Client: The target is a plasmid stabilization system protein from Hyphomicrobiales: MIRFTPEAATELEDVLRYLAAHSPEGARNVGARIRQVLSNLSEYPLTGMRTSLEPMRRVAVTPYPYLIFYLPGDDEIIVVGIRHAARDPSSMPDQL

The starting antibody Fv is: VH: QVQLVQSGAEVKKPGASVKVSCKASGYTFTSSYIHWVRQAPGQGLEWMGRINARNGVTKYAPRLQDRVTMTRDTSTSTVYMELSSLRSEDTAVYYCARSEIGVSLTIDYWGQGTTVTVSS VL: DVVMTQSPLSLPVTLGQPASISCKSSQSLSFPGLYDDLNWFQQRPGQSPRRLIYEASNRSSGVPDRFSGSGSGTDFTLKISRVEAEDVGVYYCMQLLHSPGTFGQGTRLEIK

Where do they meet?

Consultant: The light chain covers a hydrophobic patch around target Phe4, Ala9 and Leu12. Heavy CDR-H3 lies against target Met1 and the helix carrying Arg35, Leu38 and Ser42, while CDR-H2 meets acidic target Asp74, Asp75 and Glu76. Numbering is sequential along each chain. All structures and outcomes here are computed predictions, not measurements.

Client: Is binding preserved, improved, or reduced with glutamate in place of heavy Gly102, leucine in place of light Pro32 and isoleucine in place of light Leu96?

Consultant: Greatly reduced, in the prediction. Light Pro32 nestles against target Phe4, Ala9 and Leu12, while the other two skim target Met1. The mutant has no reliable pose. Larger residues may crowd the interface, but no single mutation can be blamed.

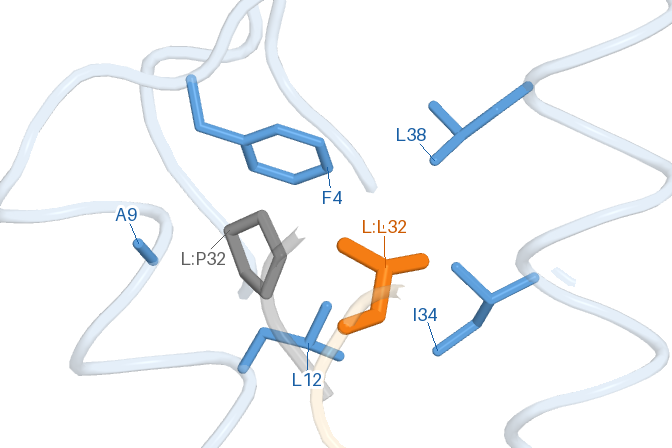
Leucine (orange) in place of light Pro32 (gray), with target Phe4, Ala9 and Leu12 (blue). Each close-up shows one of several predicted models, with close polar atoms joined by dashes; only those that persist from model to model count as bonds in the text.

Client: True or false: isoleucine in place of light Leu97 would boost affinity.

Consultant: False; predicted affinity goes down. The leucine only brushes target Met1 and Arg3, and the mutant cannot be placed with confidence. Such faint contacts don't explain the loss.

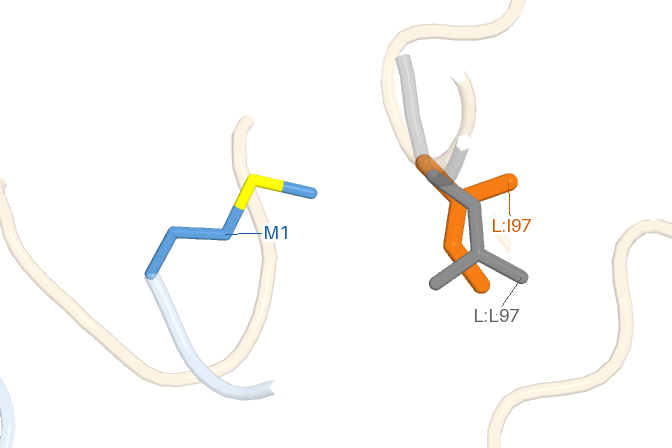
Isoleucine in place of light Leu97, with target Met1.

Client: How is the bound state affected by tryptophan in place of light Phe31, leucine in place of light Gly33 and tyrosine in place of light Glu55?

Consultant: It is predicted to be strongly destabilised. Light Phe31 rests on target Ile2 and Phe4, light Gly33 grazes target Glu13 and Leu16, and light Glu55 forms a salt bridge with target Arg35. No dependable pose remains, perhaps through added bulk and lost charge.

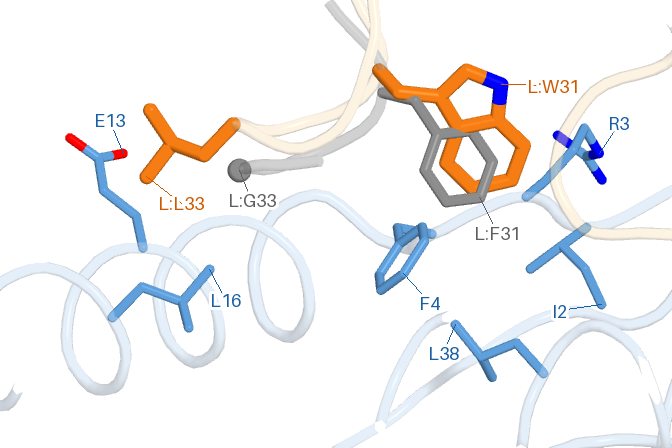
Tryptophan and leucine in place of light Phe31 and Gly33, with target Ile2, Phe4, Glu13 and Leu16.

Client: Describe how the mutant with tyrosine in place of heavy Val103 binds.

Consultant: Far more weakly, by prediction, than the reference, which is still the starting design. The valine sits against target Arg35, Leu38 and Ser39. The mutant's placement is uncertain, but a phenol ring is probably too large there.

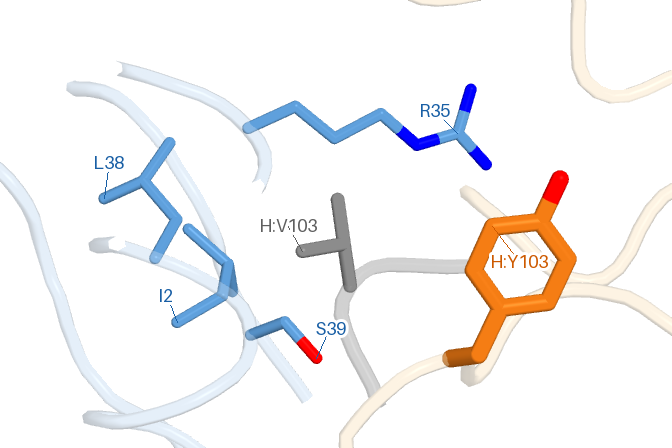
Tyrosine in place of heavy Val103, overlaid on the reference pose, with target Arg35, Leu38 and Ser39.

Client: True or false: with serine in place of light Gly33, glutamine in place of light Tyr35 and proline in place of light Glu55, the antibody no longer binds as well.

Consultant: True, it is expected to bind much less well. The glycine and tyrosine make only glancing contacts, whereas proline cannot keep the salt bridge to target Arg35 and also constrains the backbone. That may contribute, though the mutations come together and yield no trustworthy pose.

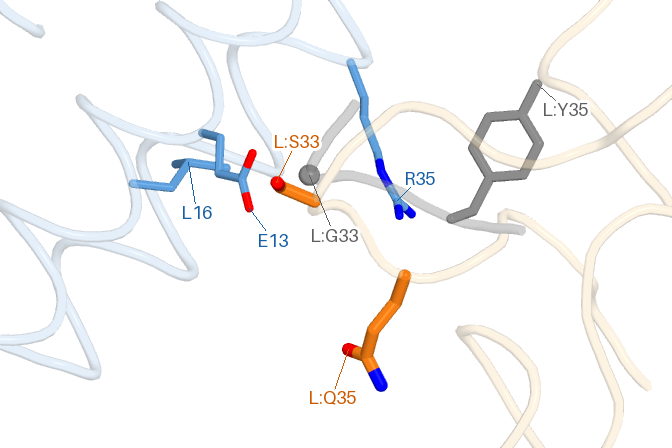
Serine and glutamine in place of light Gly33 and Tyr35, with target Glu13, Leu16 and Arg35.

Client: Up, down, or flat: binding with phenylalanine in place of heavy Val103, glutamine in place of light His98 and tryptophan in place of light Ser99?

Consultant: Sharply down, as modelled. Both original light residues hardly reach target Arg3, and the new contacts are unresolved. The tyrosine mutant makes the ring at heavy 103 a plausible suspect.

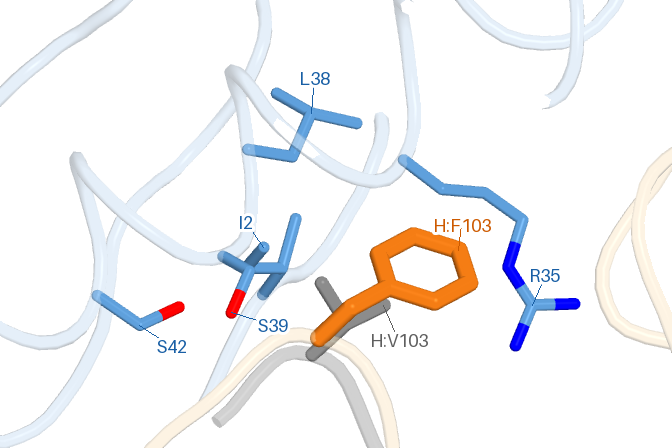
Phenylalanine in place of heavy Val103, with target Ile2, Arg35, Leu38 and Ser39.

Client: Is binding preserved, improved, or reduced with arginine in place of heavy Ser31 and alanine in place of light Pro32?

Consultant: Greatly improved, in the prediction, so this becomes the reference. Where serine merely grazes target Glu43, the long, positive arginine lies against it and forms a salt bridge. Alanine keeps proline's contacts with target Phe4, Ala9 and Leu12. Light Leu34 and Tyr35 gain packing against target Ile34 and Arg35 respectively, and heavy Val103 trades target Ser39 for Ile2. Either mutation, or both, could be responsible.

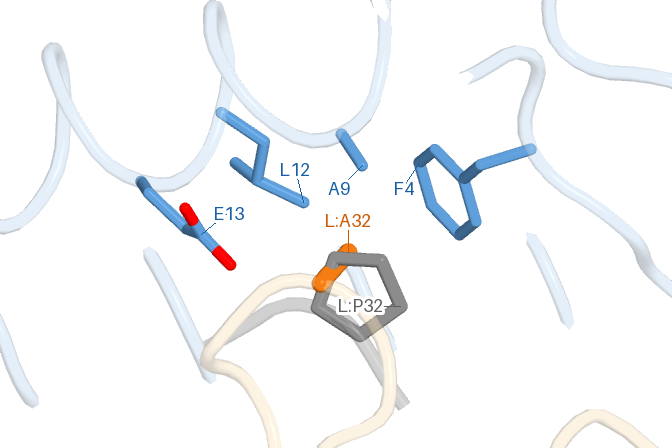
Alanine in place of light Pro32, with target Phe4, Ala9 and Leu12.

Client: True or false: serine in place of heavy Arg54, aspartate in place of heavy Gly102 and lysine in place of light Leu34 would boost affinity.

Consultant: False; computed affinity falls steeply. Heavy Arg54 skims target Glu43, the heavy Gly102 backbone hydrogen-bonds to target Ser42, and light Leu34 tucks against target Leu12, Gly31, Ile34 and Arg35. No convincing pose emerges, possibly because burying new charges is costly.

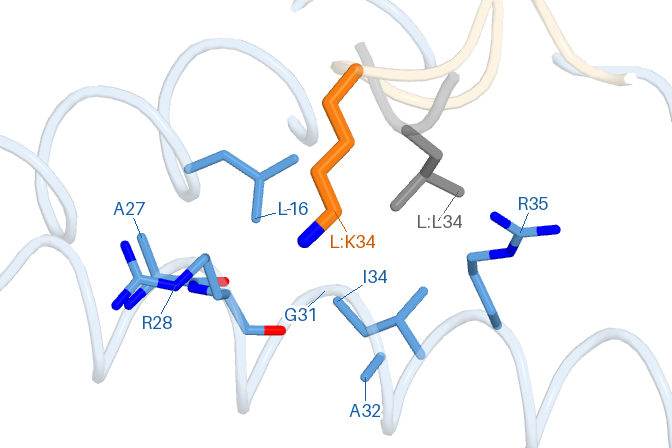
Lysine in place of light Leu34, overlaid on the reference pose, with target Gly31, Ile34 and Arg35.

Client: How would you characterise the bound state with tyrosine in place of heavy Arg31, histidine in place of heavy Asn55 and methionine in place of heavy Leu105?

Consultant: Strongly destabilised, as modelled. Tyrosine cannot form the salt bridge to target Glu43, and histidine may disturb asparagine's hydrogen bond to the target Asp74 backbone. The leucine contacts target Met1. Without a reliable new pose, the causes stay speculative.

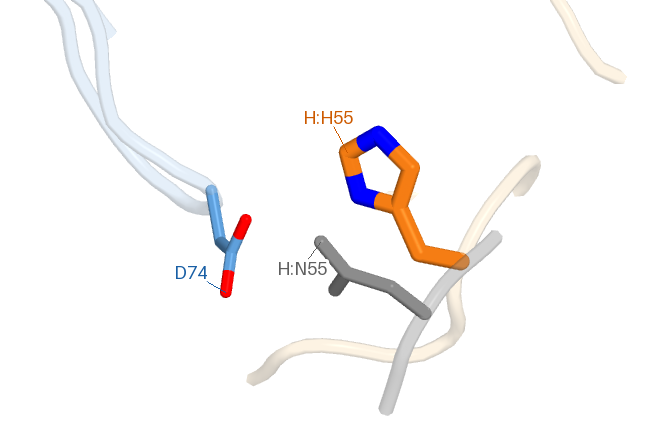
Histidine in place of heavy Asn55, with target Asp74.

Client: Describe binding with phenylalanine in place of heavy Arg54.

Consultant: It is predicted to be far weaker than the reference's. Arginine only brushes target Glu43, so lost contact explains little. The mutant's pose is uncertain; a rigid hydrophobic ring may suit this polar edge poorly.

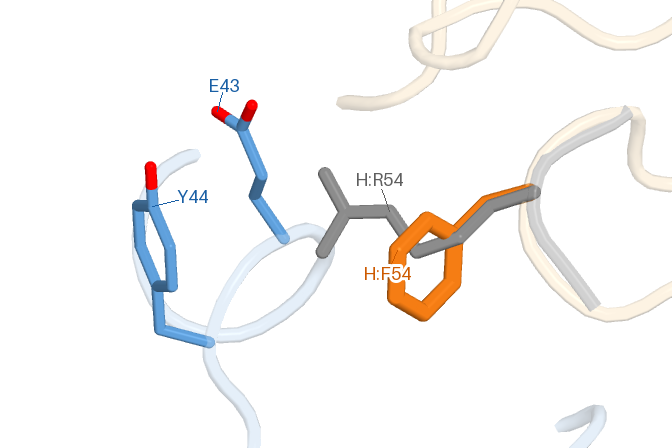
Phenylalanine in place of heavy Arg54, overlaid on the reference pose, with target Glu43 and Tyr44.

Client: True or false: with isoleucine in place of heavy Val103, methionine in place of heavy Leu105 and leucine in place of light Phe31, binding falls short of the reference.

Consultant: False; it is predicted to bind better, and all three carry forward. Isoleucine keeps valine's contacts with target Ile2 and Leu38, adds Arg35 and Ser39, and hydrogen-bonds to that serine through its own backbone. Methionine still covers target Met1, while light Leu31 keeps target Phe4 but loses Ile2. Heavy Lys59 shifts its salt bridge from target Glu76 to Asp75, and heavy Ile101 reaches target Glu43. Fuller packing along the helix may help, but no mutation is isolated.

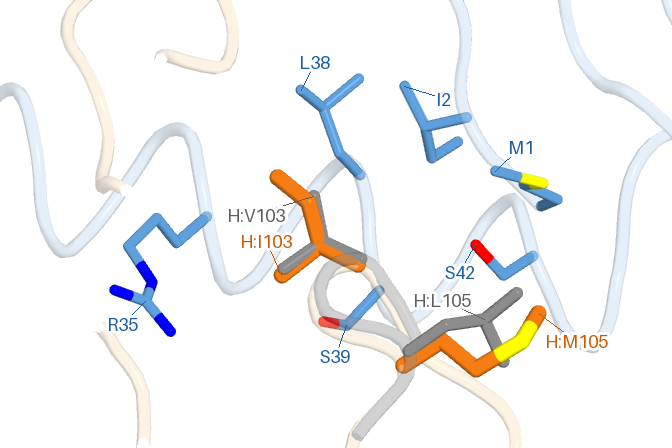
Isoleucine and methionine in place of heavy Val103 and Leu105, with target Met1, Ile2, Arg35, Leu38 and Ser39.

Client: Up, down, or flat: binding with asparagine in place of light Asp37?

Consultant: Up, by prediction, making this the reference. Neither residue holds a steady contact with the target, but light Leu34 now also reaches target Phe4. Removing the charge may help indirectly by settling the loop.

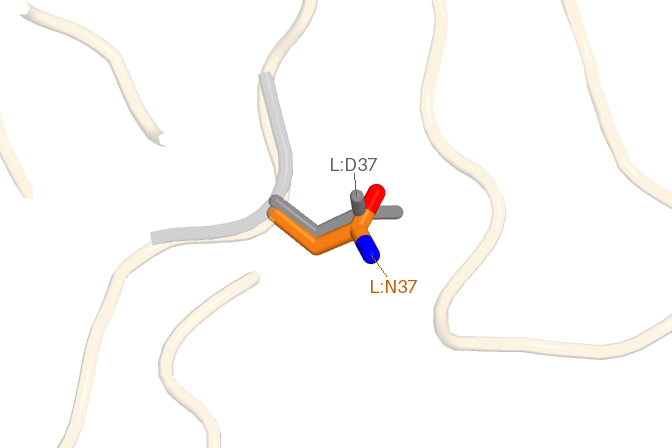
Asparagine in place of light Asp37, with no target residue close enough to show.

Client: Is binding preserved, improved, or reduced with asparagine in place of heavy Arg54?

Consultant: Roughly preserved, as computed, so the reference stays. Arginine by now hydrogen-bonds to the target Glu43 backbone. Asparagine loses that bond, while heavy Val57 gains contact with target Asp74. The bond appears dispensable.

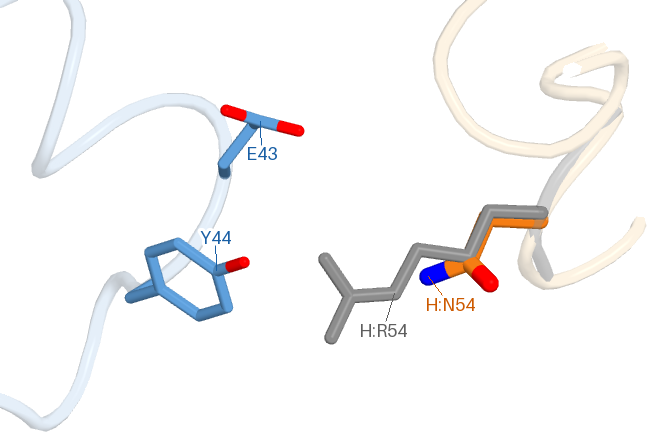
Asparagine in place of heavy Arg54, with target Glu43 and Tyr44.

Client: True or false: glutamate in place of heavy Arg54 and glutamine in place of heavy Ser104 would boost affinity.

Consultant: False; expected affinity drops greatly. Glutamate may be repelled by target Glu43, and glutamine may crowd target Arg35, which serine just grazes. No clear pose separates these explanations.

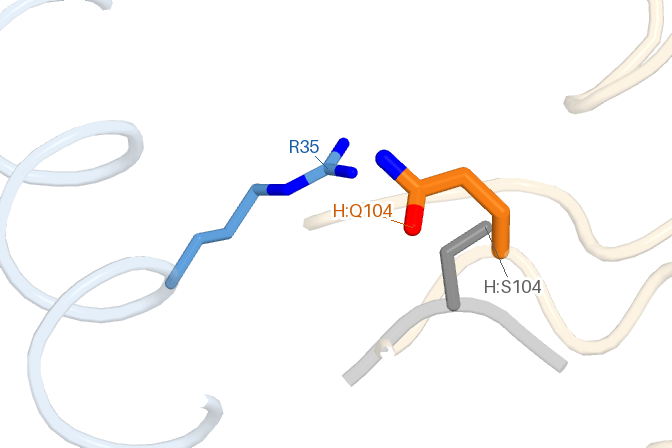
Glutamine in place of heavy Ser104, overlaid on the reference pose, with target Arg35.

Client: What happens to the bound state with lysine in place of heavy Arg31, leucine in place of heavy Gly102 and glutamine in place of heavy Ser104?

Consultant: It is predicted to be severely destabilised. Lysine retains the charge that pairs with target Glu43, so suspicion leans toward added bulk where glycine skims target Ser39 and Ser42, or beside target Arg35. The new contacts are too uncertain to confirm this.

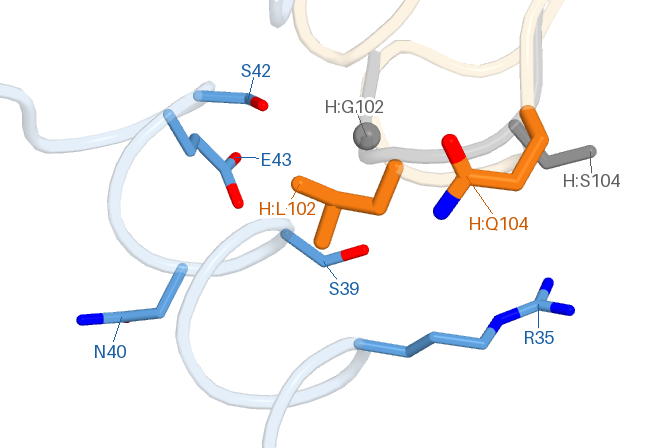
Leucine and glutamine in place of heavy Gly102 and Ser104, overlaid on the reference pose, with target Arg35, Ser39 and Ser42.

Client: Describe binding with threonine in place of heavy Ser99, valine in place of heavy Ile103 and glycine in place of light Ala32.

Consultant: Modelled binding is weaker than the reference's. Heavy 99 makes no lasting contact either way, and valine keeps isoleucine's contacts. Glycine, however, only skims target Phe4, Ala9 and Leu12, and light Leu34 loses target Phe4. This thinner hydrophobic packing may outweigh new contacts from heavy Tyr33 and Arg50.

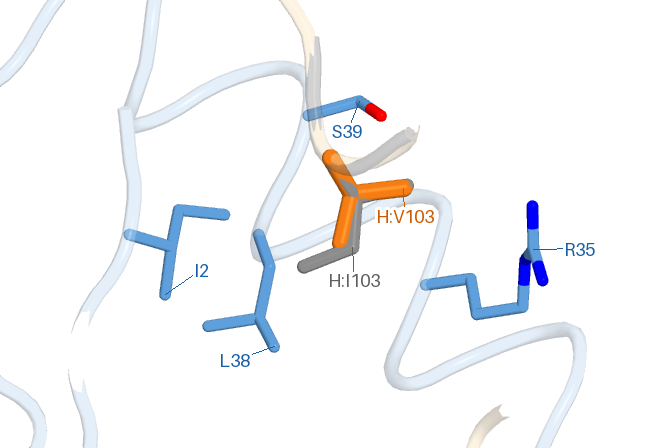
Valine in place of heavy Ile103, with target Ile2, Arg35, Leu38 and Ser39.

Client: Which design is best overall?

Consultant: The one carrying heavy Arg31, Ile103 and Met105 with light Leu31, Ala32 and Asn37, predicted to bind far better than the start: VH: QVQLVQSGAEVKKPGASVKVSCKASGYTFTRSYIHWVRQAPGQGLEWMGRINARNGVTKYAPRLQDRVTMTRDTSTSTVYMELSSLRSEDTAVYYCARSEIGISMTIDYWGQGTTVTVSS VL: DVVMTQSPLSLPVTLGQPASISCKSSQSLSLAGLYDNLNWFQQRPGQSPRRLIYEASNRSSGVPDRFSGSGSGTDFTLKISRVEAEDVGVYYCMQLLHSPGTFGQGTRLEIK

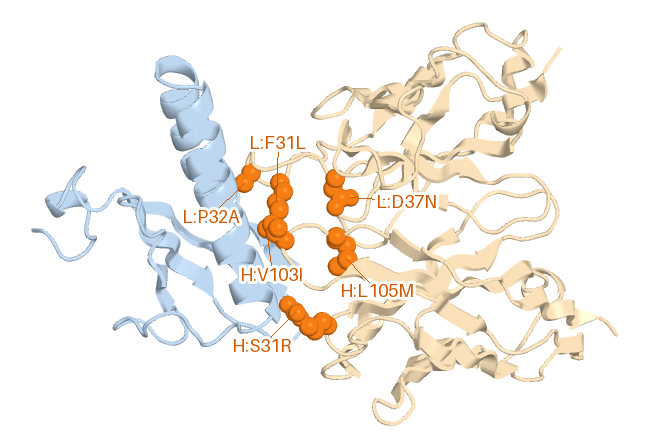
The final complex, with the target pale blue, the binder pale orange and changed side chains as orange spheres.

Client: What does this target want from a binder?

Consultant: The predictions favor an aliphatic centre: isoleucine at heavy 103 against the target helix, methionine or leucine at heavy 105 on target Met1, and light Leu31, Ala32 and Leu34 around target Phe4, with neutral light Asn37 nearby in the loop. Around that, they favor complementary charges, pairing heavy Arg31 with target Glu43, heavy Arg50 with target Asp75, and light Glu55 with target Arg35. Heavy Tyr33 and Asn55 supply hydrogen bonds to the target backbone.

They disfavor tyrosine at heavy 103, phenylalanine at heavy 54 and isoleucine at light 97. Less certainly, since the evidence comes from combined mutations, they argue against enlarging heavy Gly102 or Ser104, putting a charge at light 34, removing light Glu55, or shrinking light Ala32 to glycine.